Client: The target is a DUF2203 family protein from Acidobacteriota.

Target sequence: MPQRNPNQQKPRIFTLEEARQLVPWLMEASREAEARVFEIQQKAKDTRGAQTRSQRIIQYWAETVTKLGAEPKQPFTVDFDSGKDYFCWEYPEEDIYFRHDYHLGYAGRYRIEDSE

Starting nanobody, numbered sequentially along the chain: QVQLQESGGGVVGPGGSLRLACAFSGRTSGVKVMAWFRQTPGEERDFVAAIAWKSGYTSYGDFVEGRFTITRDNAKNTVNLQMNFLKPEDTADYYCAAIASWNFTNEYDYWGQGTQVTVSS

This is the structural model for those sequences.
Amino acid sequence: MPQRNPNQQKPRIFTLEEARQLVPWLMEASREAEARVFEIQQKAKDTRGAQTRSQRIIQYWAETVTKLGAEPKQPFTVDFDSGKDYFCWEYPEEDIYFRHDYHLGYAGRYRIEDSE
Amino acid sequence: QVQLQESGGGVVGPGGSLRLACAFSGRTSGVKVMAWFRQTPGEERDFVAAIAWKSGYTSYGDFVEGRFTITRDNAKNTVNLQMNFLKPEDTADYYCAAIASWNFTNEYDYWGQGTQVTVSS
Repeated sequence: MPQRNPNQQKPRIFTLEEARQLVPWLMEASREAEARVFEIQQKAKDTRGAQTRSQRIIQYWAETVTKLGAEPKQPFTVDFDSGKDYFCWEYPEEDIYFRHDYHLGYAGRYRIEDSE
Repeated sequence: QVQLQESGGGVVGPGGSLRLACAFSGRTSGVKVMAWFRQTPGEERDFVAAIAWKSGYTSYGDFVEGRFTITRDNAKNTVNLQMNFLKPEDTADYYCAAIASWNFTNEYDYWGQGTQVTVSS
């Protein structure tokens, strides 16, 4: 099923359960990206190469999230389009606990009620 | 926007211990990384330790060699540096620093005023 679309990433609408199924993968991908950037940031001898390597790691993380149909935000926040708002996940949250309106962004996120 | 305040510096003999604390306030919800640096006059700042604020991942400068431990208290917006087995070479001004947004420049956005640690006989 891997198809390449050189002009566009395929947008996807998620149910909460579909988004939650991706969390274990997102946890590992984000953990790895954070650890690599963190080590580069702290141990580099103030070289231009360190900045470029960090940006490439974050870019790869973002591209991977986009391939899943989700929307990467500031590392390491991921929004999942629900059709009416976003489910919102941020590393290292163990599940999806939050959502926010399309126009409010991360700052406007609130907790999902399980009885809904 | 983020204000940093260090405490805990002082004078100690070789082999002794000190615990530094850094409290941060202001617009704190965006803090990504907290760190400690040190500096002696005429030299560049040296990286001591850092902690990723939400995940708790830590990293240390090579000279630390297991002697220092960085910890966090998310509820109090504080980061601590436990320094054990202190050597005269650890004498320096110690600075708390923070990254409040990922900017891909690997530079810290906010710095405290520093606290002096002196290790002498």

Consultant: All the structures and binding outcomes here are computed, and none is measured.

Client: The first variant changes I to L at position 99, in CDR3, where isoleucine only grazes target Q41. Tell me plainly whether that helps or harms predicted binding.

Consultant: It helps. L99 packs against Q41, binder W102 gains contact with target E34 and F38, and binder F104 with target Q51. Leucine branches farther from the backbone, which may seat the loop better. This becomes the running best.

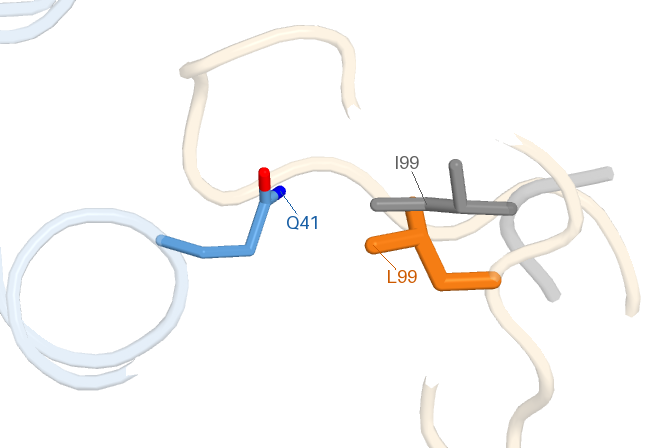
I to L at position 99 beside target Q41, with the old side chain gray, the new one orange and target residues blue. Dashes in these pictures mark polar contacts in a single prediction; only those that persist from model to model count as bonds in the text.

Client: How's predicted binding affected by M to I at position 34, in CDR1, with L to I at position 99? Binder M34 has no steady target contact, while L99 rests on target Q41.

Consultant: Very negatively. Neither isoleucine holds a contact, and binder W102 loses target E34 and F38. Undoing the leucine probably explains at least part of this, so position 34 can't be judged separately.

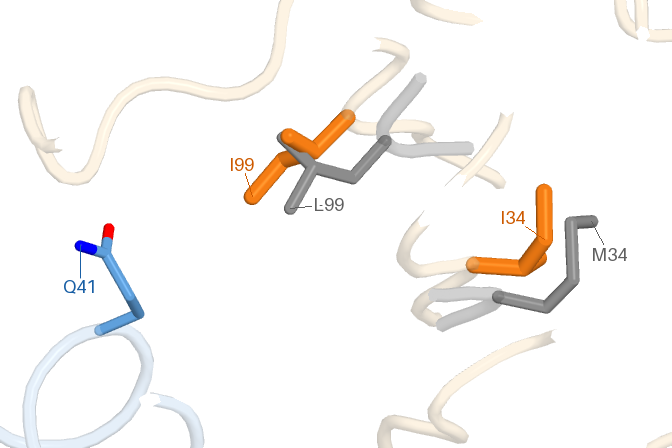
L to I at position 99 and M to I at position 34, with target Q41.

Client: How would I to V at position 51, in CDR2, with L to I at position 99, change engagement? Binder I51 brushes target F38, and L99 packs against target Q41.

Consultant: It sharply weakens predicted engagement. No reliable pose emerges, so there are no contacts to interpret. Losing the leucine is again a suspect, and the running best keeps it.

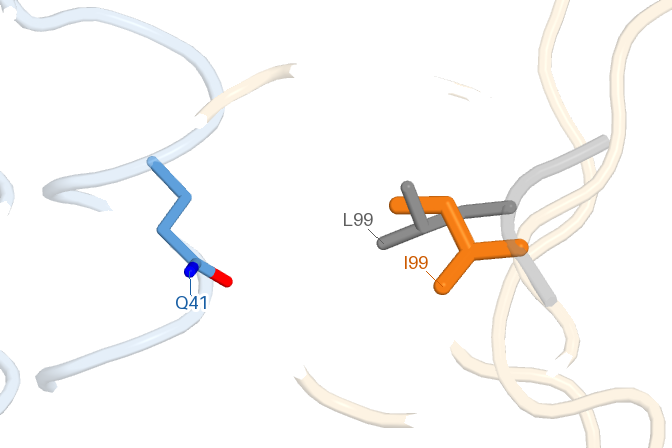
L to I at position 99, with target Q41.

Client: Take Y to S at position 57, in CDR2, with F to G at position 104, in CDR3. Y57 lies against target A35, F38 and E39, hydrogen-bonding to E39. F104 contacts target V37, Q51, S54 and I58, and its backbone bonds to Q41. Does the pair help or harm?

Consultant: It helps, in the predictions. S57 keeps only target F38, G104 skims target V37, I40, Q41, A50 and S54, and binder S59 loses its bond to target E39. These thinner contacts don't explain the gain. Glycine may let the loop relax, but neither change can be credited alone. Both enter the running best.

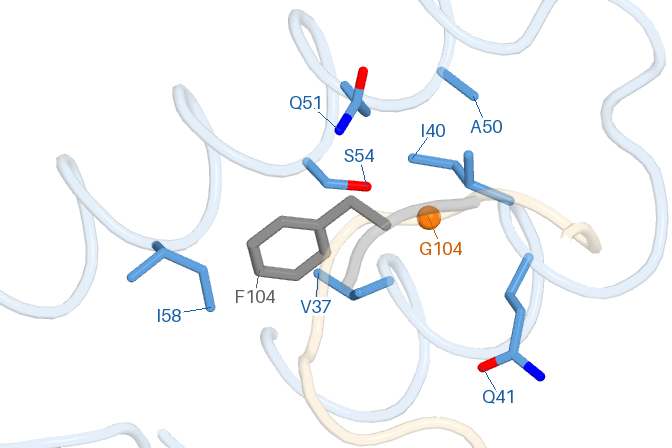
F to G at position 104, with target V37, I40, Q41, A50, Q51, S54 and I58.

Client: How's binding affected by S to V at position 55, in CDR2, with N to Y at position 106, in CDR3? S55 hydrogen-bonds to target E34 and touches Y91, while N106 grazes target Q41 and A44.

Consultant: Negatively, by a large predicted margin. Binder Y106 packs against target Q41, Q51 and S54, bonding to Q41 and S54, and binder K54 gains target P92. V55 still touches Y91 but has no hydroxyl for E34, a loss that may outweigh those additions.

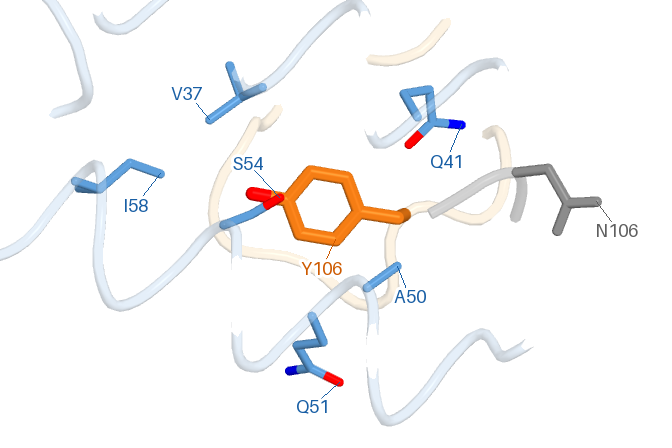
N to Y at position 106, with the old binder laid onto the new pose, near target V37, Q41, A50, Q51, S54 and I58.

Client: How would A to T at position 50, in CDR2, change engagement? The alanine sits against target F38.

Consultant: It greatly weakens modelled engagement. T50 only brushes target F38 and Q41, and the pose shifts. Binder K32 gains a salt bridge with target E90, but L99 loses target Q41 and W102 loses target E34. Threonine's branch probably doesn't fit beside the F38 ring.

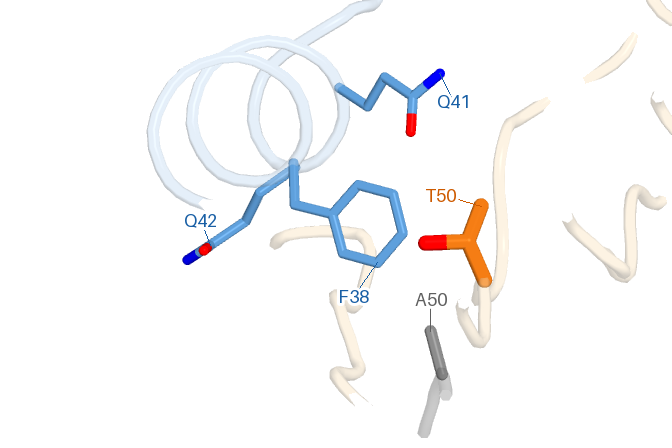
A to T at position 50, with target F38, Q41 and Q42.

Client: Does K to D at position 32, in CDR1, with S to T at position 55, help or harm? K32 lightly touches target P75, and S55 bonds to target E34 and contacts Y91.

Consultant: It harms predicted binding badly. D32 has no steady contact, while T55 keeps both partners. The pose shifts: binder S59 bonds to target E39, and binder Y60 and D62 to target K43, but L99 loses target Q41 and W102 loses target E34 and V37. The charge reversal or threonine's extra methyl could be responsible.

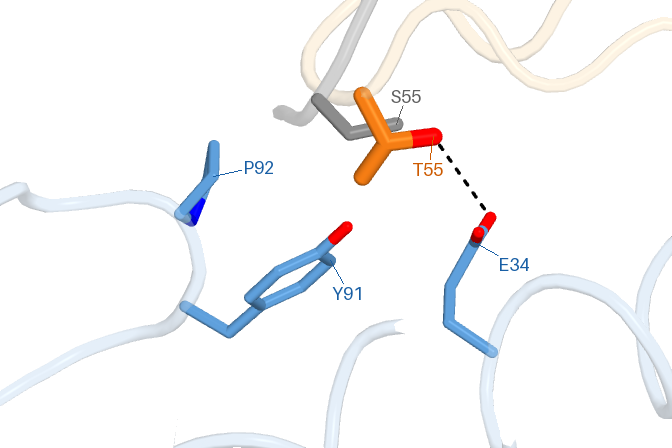
S to T at position 55, with target E34, Y91 and P92.

Client: How's binding affected by S to R at position 57 with E to D at position 107, in CDR3? S57 rests on target F38, and E107 touches and hydrogen-bonds to target T47.

Consultant: Positively, according to the model. R57 forms a salt bridge with target E34, bonds to the backbone of target R31, and lies along A35 and F38. The shorter D107 has no steady contact. A long, positive side chain reaching an acidic one is the likelier source of the gain, though it isn't isolated. Both changes join the running best.

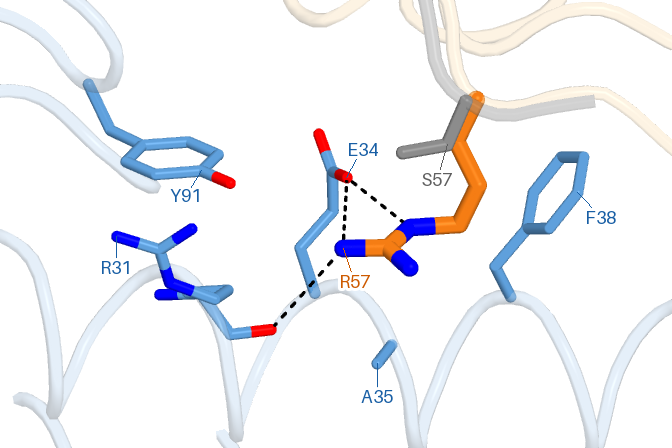
S to R at position 57, with target R31, E34, A35, F38 and Y91.

Client: How would N to G at position 103 with T to A at position 105, both in CDR3, change engagement? N103 skims target A50, Q51 and S54, and T105 packs against target Q51.

Consultant: It leaves predicted engagement about the same. G103's backbone bonds to target Q55, and A105 grazes target Q41 and Q51. Binder N106 and Y108 gain contacts with target Q41, N106 also reaching T47, while binder S59 loses target Q42. The trades seem to cancel, and the running best stays.

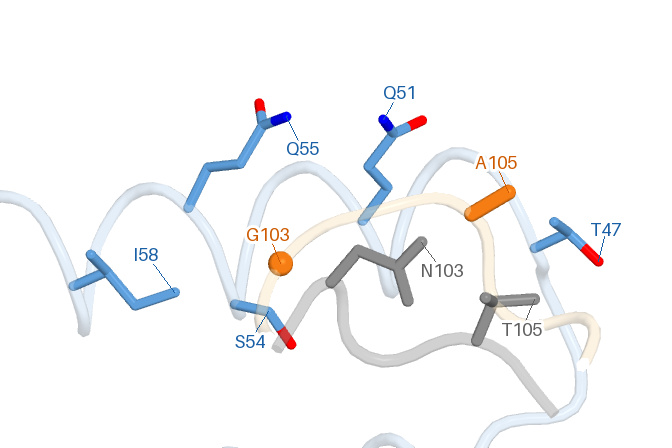
N to G at position 103 and T to A at position 105, with target T47, Q51, S54, Q55 and I58.

Client: Tell me whether A to I at position 52 with T to R at position 58, both in CDR2, helps or harms. A52 packs against target F38, which T58 only brushes.

Consultant: It harms, and the predicted drop is large. I52 touches target E34 as well as F38, while R58 still only brushes F38. The contacts don't explain this, though isoleucine may crowd a spot suited to alanine.

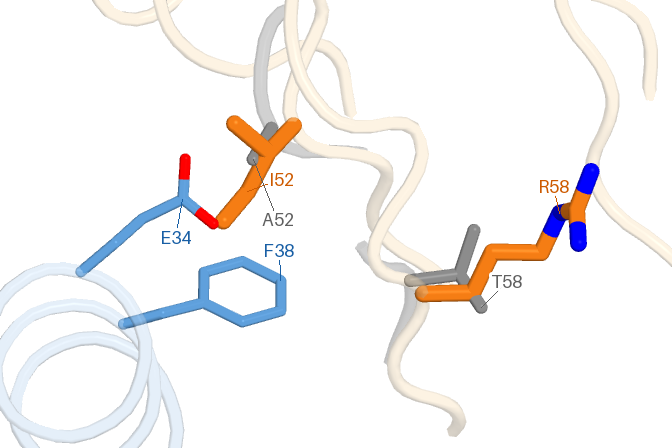
A to I at position 52 and T to R at position 58, with target E34 and F38.

Client: How's binding affected by W to F at position 102, in CDR3, with N to V at position 103? W102 covers target E34, V37, F38, P75 and F76, while N103 skims target A50, Q51 and S54.

Consultant: Very negatively, as modelled. F102 loses target V37, and V103 packs against target Q55 and I58. The smaller ring may underfill this largely hydrophobic patch, although the valine could contribute.

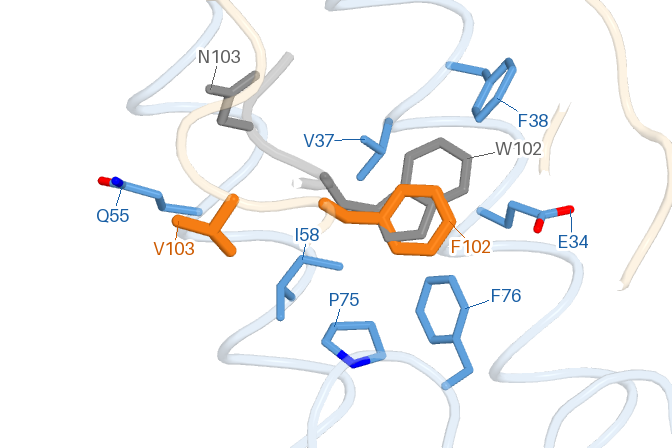
W to F at position 102 and N to V at position 103, with target E34, V37, F38, Q55, I58, P75 and F76.

Client: How would K to V at position 54, in CDR2, with W to M at position 102, change engagement? K54 forms a salt bridge with target E90, and W102 spans the patch you just described.

Consultant: It weakens expected engagement severely. V54 touches target E90 and P92 but cannot form the bridge, and M102 loses target P75 and F76. Binder T105 gains a backbone bond to target Q41, while R57 loses its bond to target R31. The missing charge and the missing ring are both plausible causes.

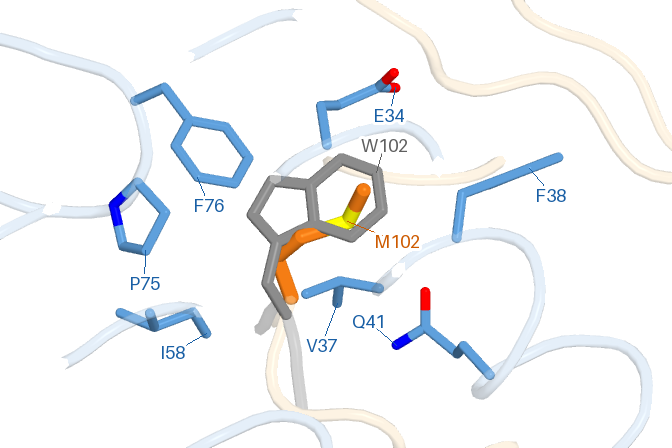
W to M at position 102, with target E34, V37, F38, Q41, I58, P75 and F76.

Client: Does S to N at position 55, on its own, help or harm? The serine hydrogen-bonds to target E34.

Consultant: It harms predicted binding greatly, and no dependable pose is found. Asparagine can also donate hydrogen bonds, so I infer that serine's small size and geometry matter as well.

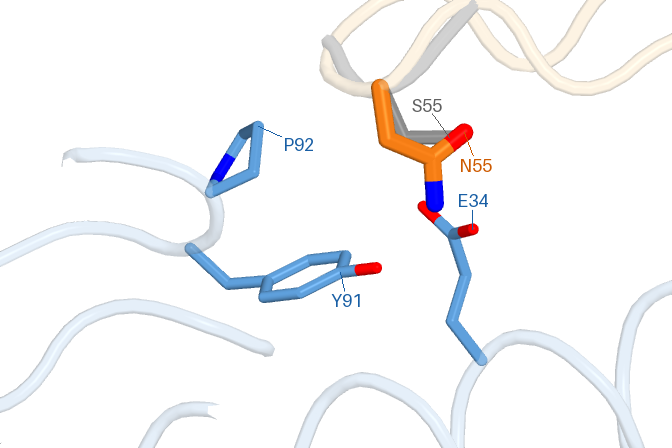
S to N at position 55, with the variant laid onto the earlier design's pose, near target E34, Y91 and P92.

Client: How's binding affected by S to D at position 55 with T to D at position 58? S55 bonds to target E34, and T58 grazes target F38.

Consultant: Negatively, with a steep predicted fall. D55 touches and bonds to target Y91 but puts a negative charge beside E34. D58 still grazes F38, and binder R57 loses its bond to target R31. Repulsion probably adds to the cost of replacing serine, though position 58 may share the blame.

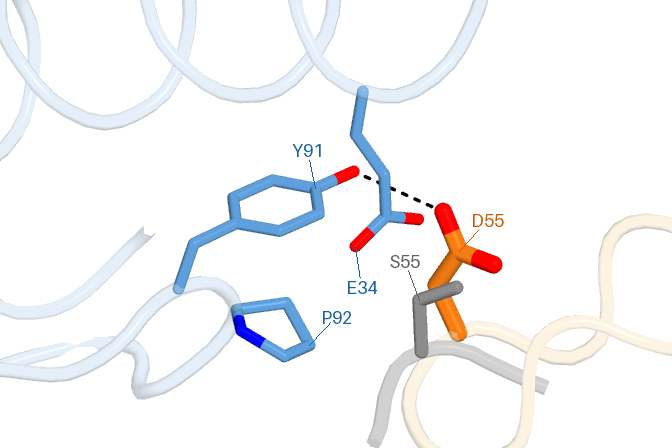
S to D at position 55, with target E34, Y91 and P92.

Client: How would S to Y at position 55 with N to S at position 106 change engagement? S55 bonds to target E34, and N106 lightly touches target Q41 and A44.

Consultant: It greatly weakens computed engagement, leaving no trustworthy pose. Tyrosine may simply be too large, as every replacement at 55 is bigger than serine, but the two changes can't be separated.

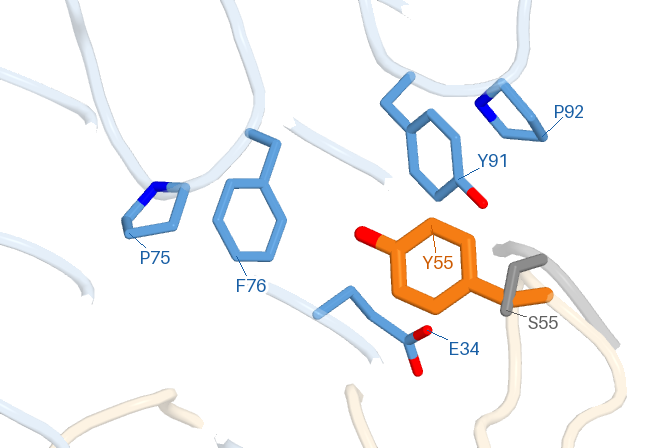
S to Y at position 55, with target E34, P75, F76, Y91 and P92.

Client: Tell me plainly whether I to F at position 51 helps or harms. The isoleucine just brushes target F38.

Consultant: Neither, really, in the predictions. F51 touches F38 just as lightly. Binder T105 gains a backbone bond to target Q41, and S59 loses target Q42. This side chain probably contributes little to the interface, and the running best stays.

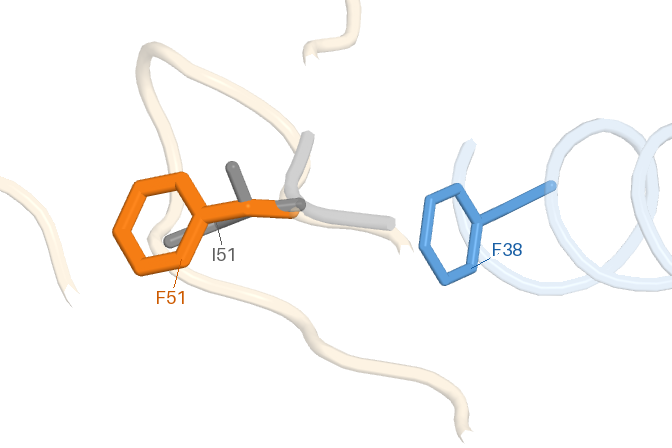
I to F at position 51, with target F38.

Client: Which design is best overall?

Consultant: The eighth variant, which carries L99, R57, G104 and D107. It has a confidently modelled interface and is predicted to bind far better than the start.

Its sequence: QVQLQESGGGVVGPGGSLRLACAFSGRTSGVKVMAWFRQTPGEERDFVAAIAWKSGRTSYGDFVEGRFTITRDNAKNTVNLQMNFLKPEDTADYYCAALASWNGTNDYDYWGQGTQVTVSS

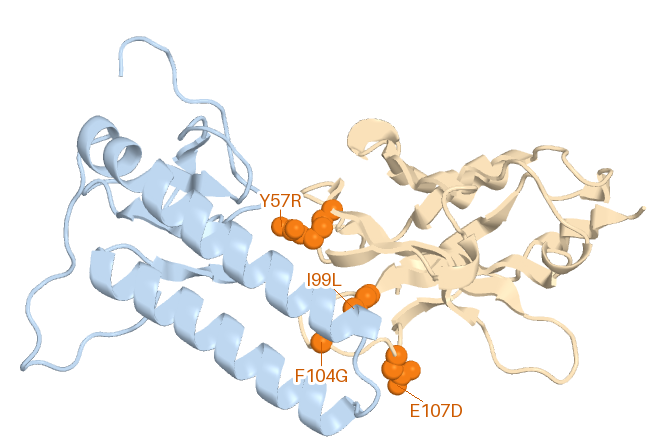
The whole final complex, with the target pale blue, the binder pale orange and side chains that differ from the start as orange spheres.

Client: What does this target want from a binder?

Consultant: The predictions favor a close fit around target F38, which binder V33, A50, A52, R57, S59 and W102 all contact. They favor alanine at 50 and probably at 52, leucine over isoleucine at 99 against target Q41, and apparently tryptophan's broad ring at 102, reaching from target V37 to F76.

They also favor partners for the target's acidic residues: serine at 55 and probably arginine at 57 for E34, and probably lysine at 54 for E90. Glycine at 104 and aspartate at 107 are compatible, though neither is assessed alone. They argue against extra bulk at 50, 52 or 55, a negative charge beside target E34, and a smaller side chain at 102. Added contacts alone are no guide, since several variants gain them and still lose predicted binding.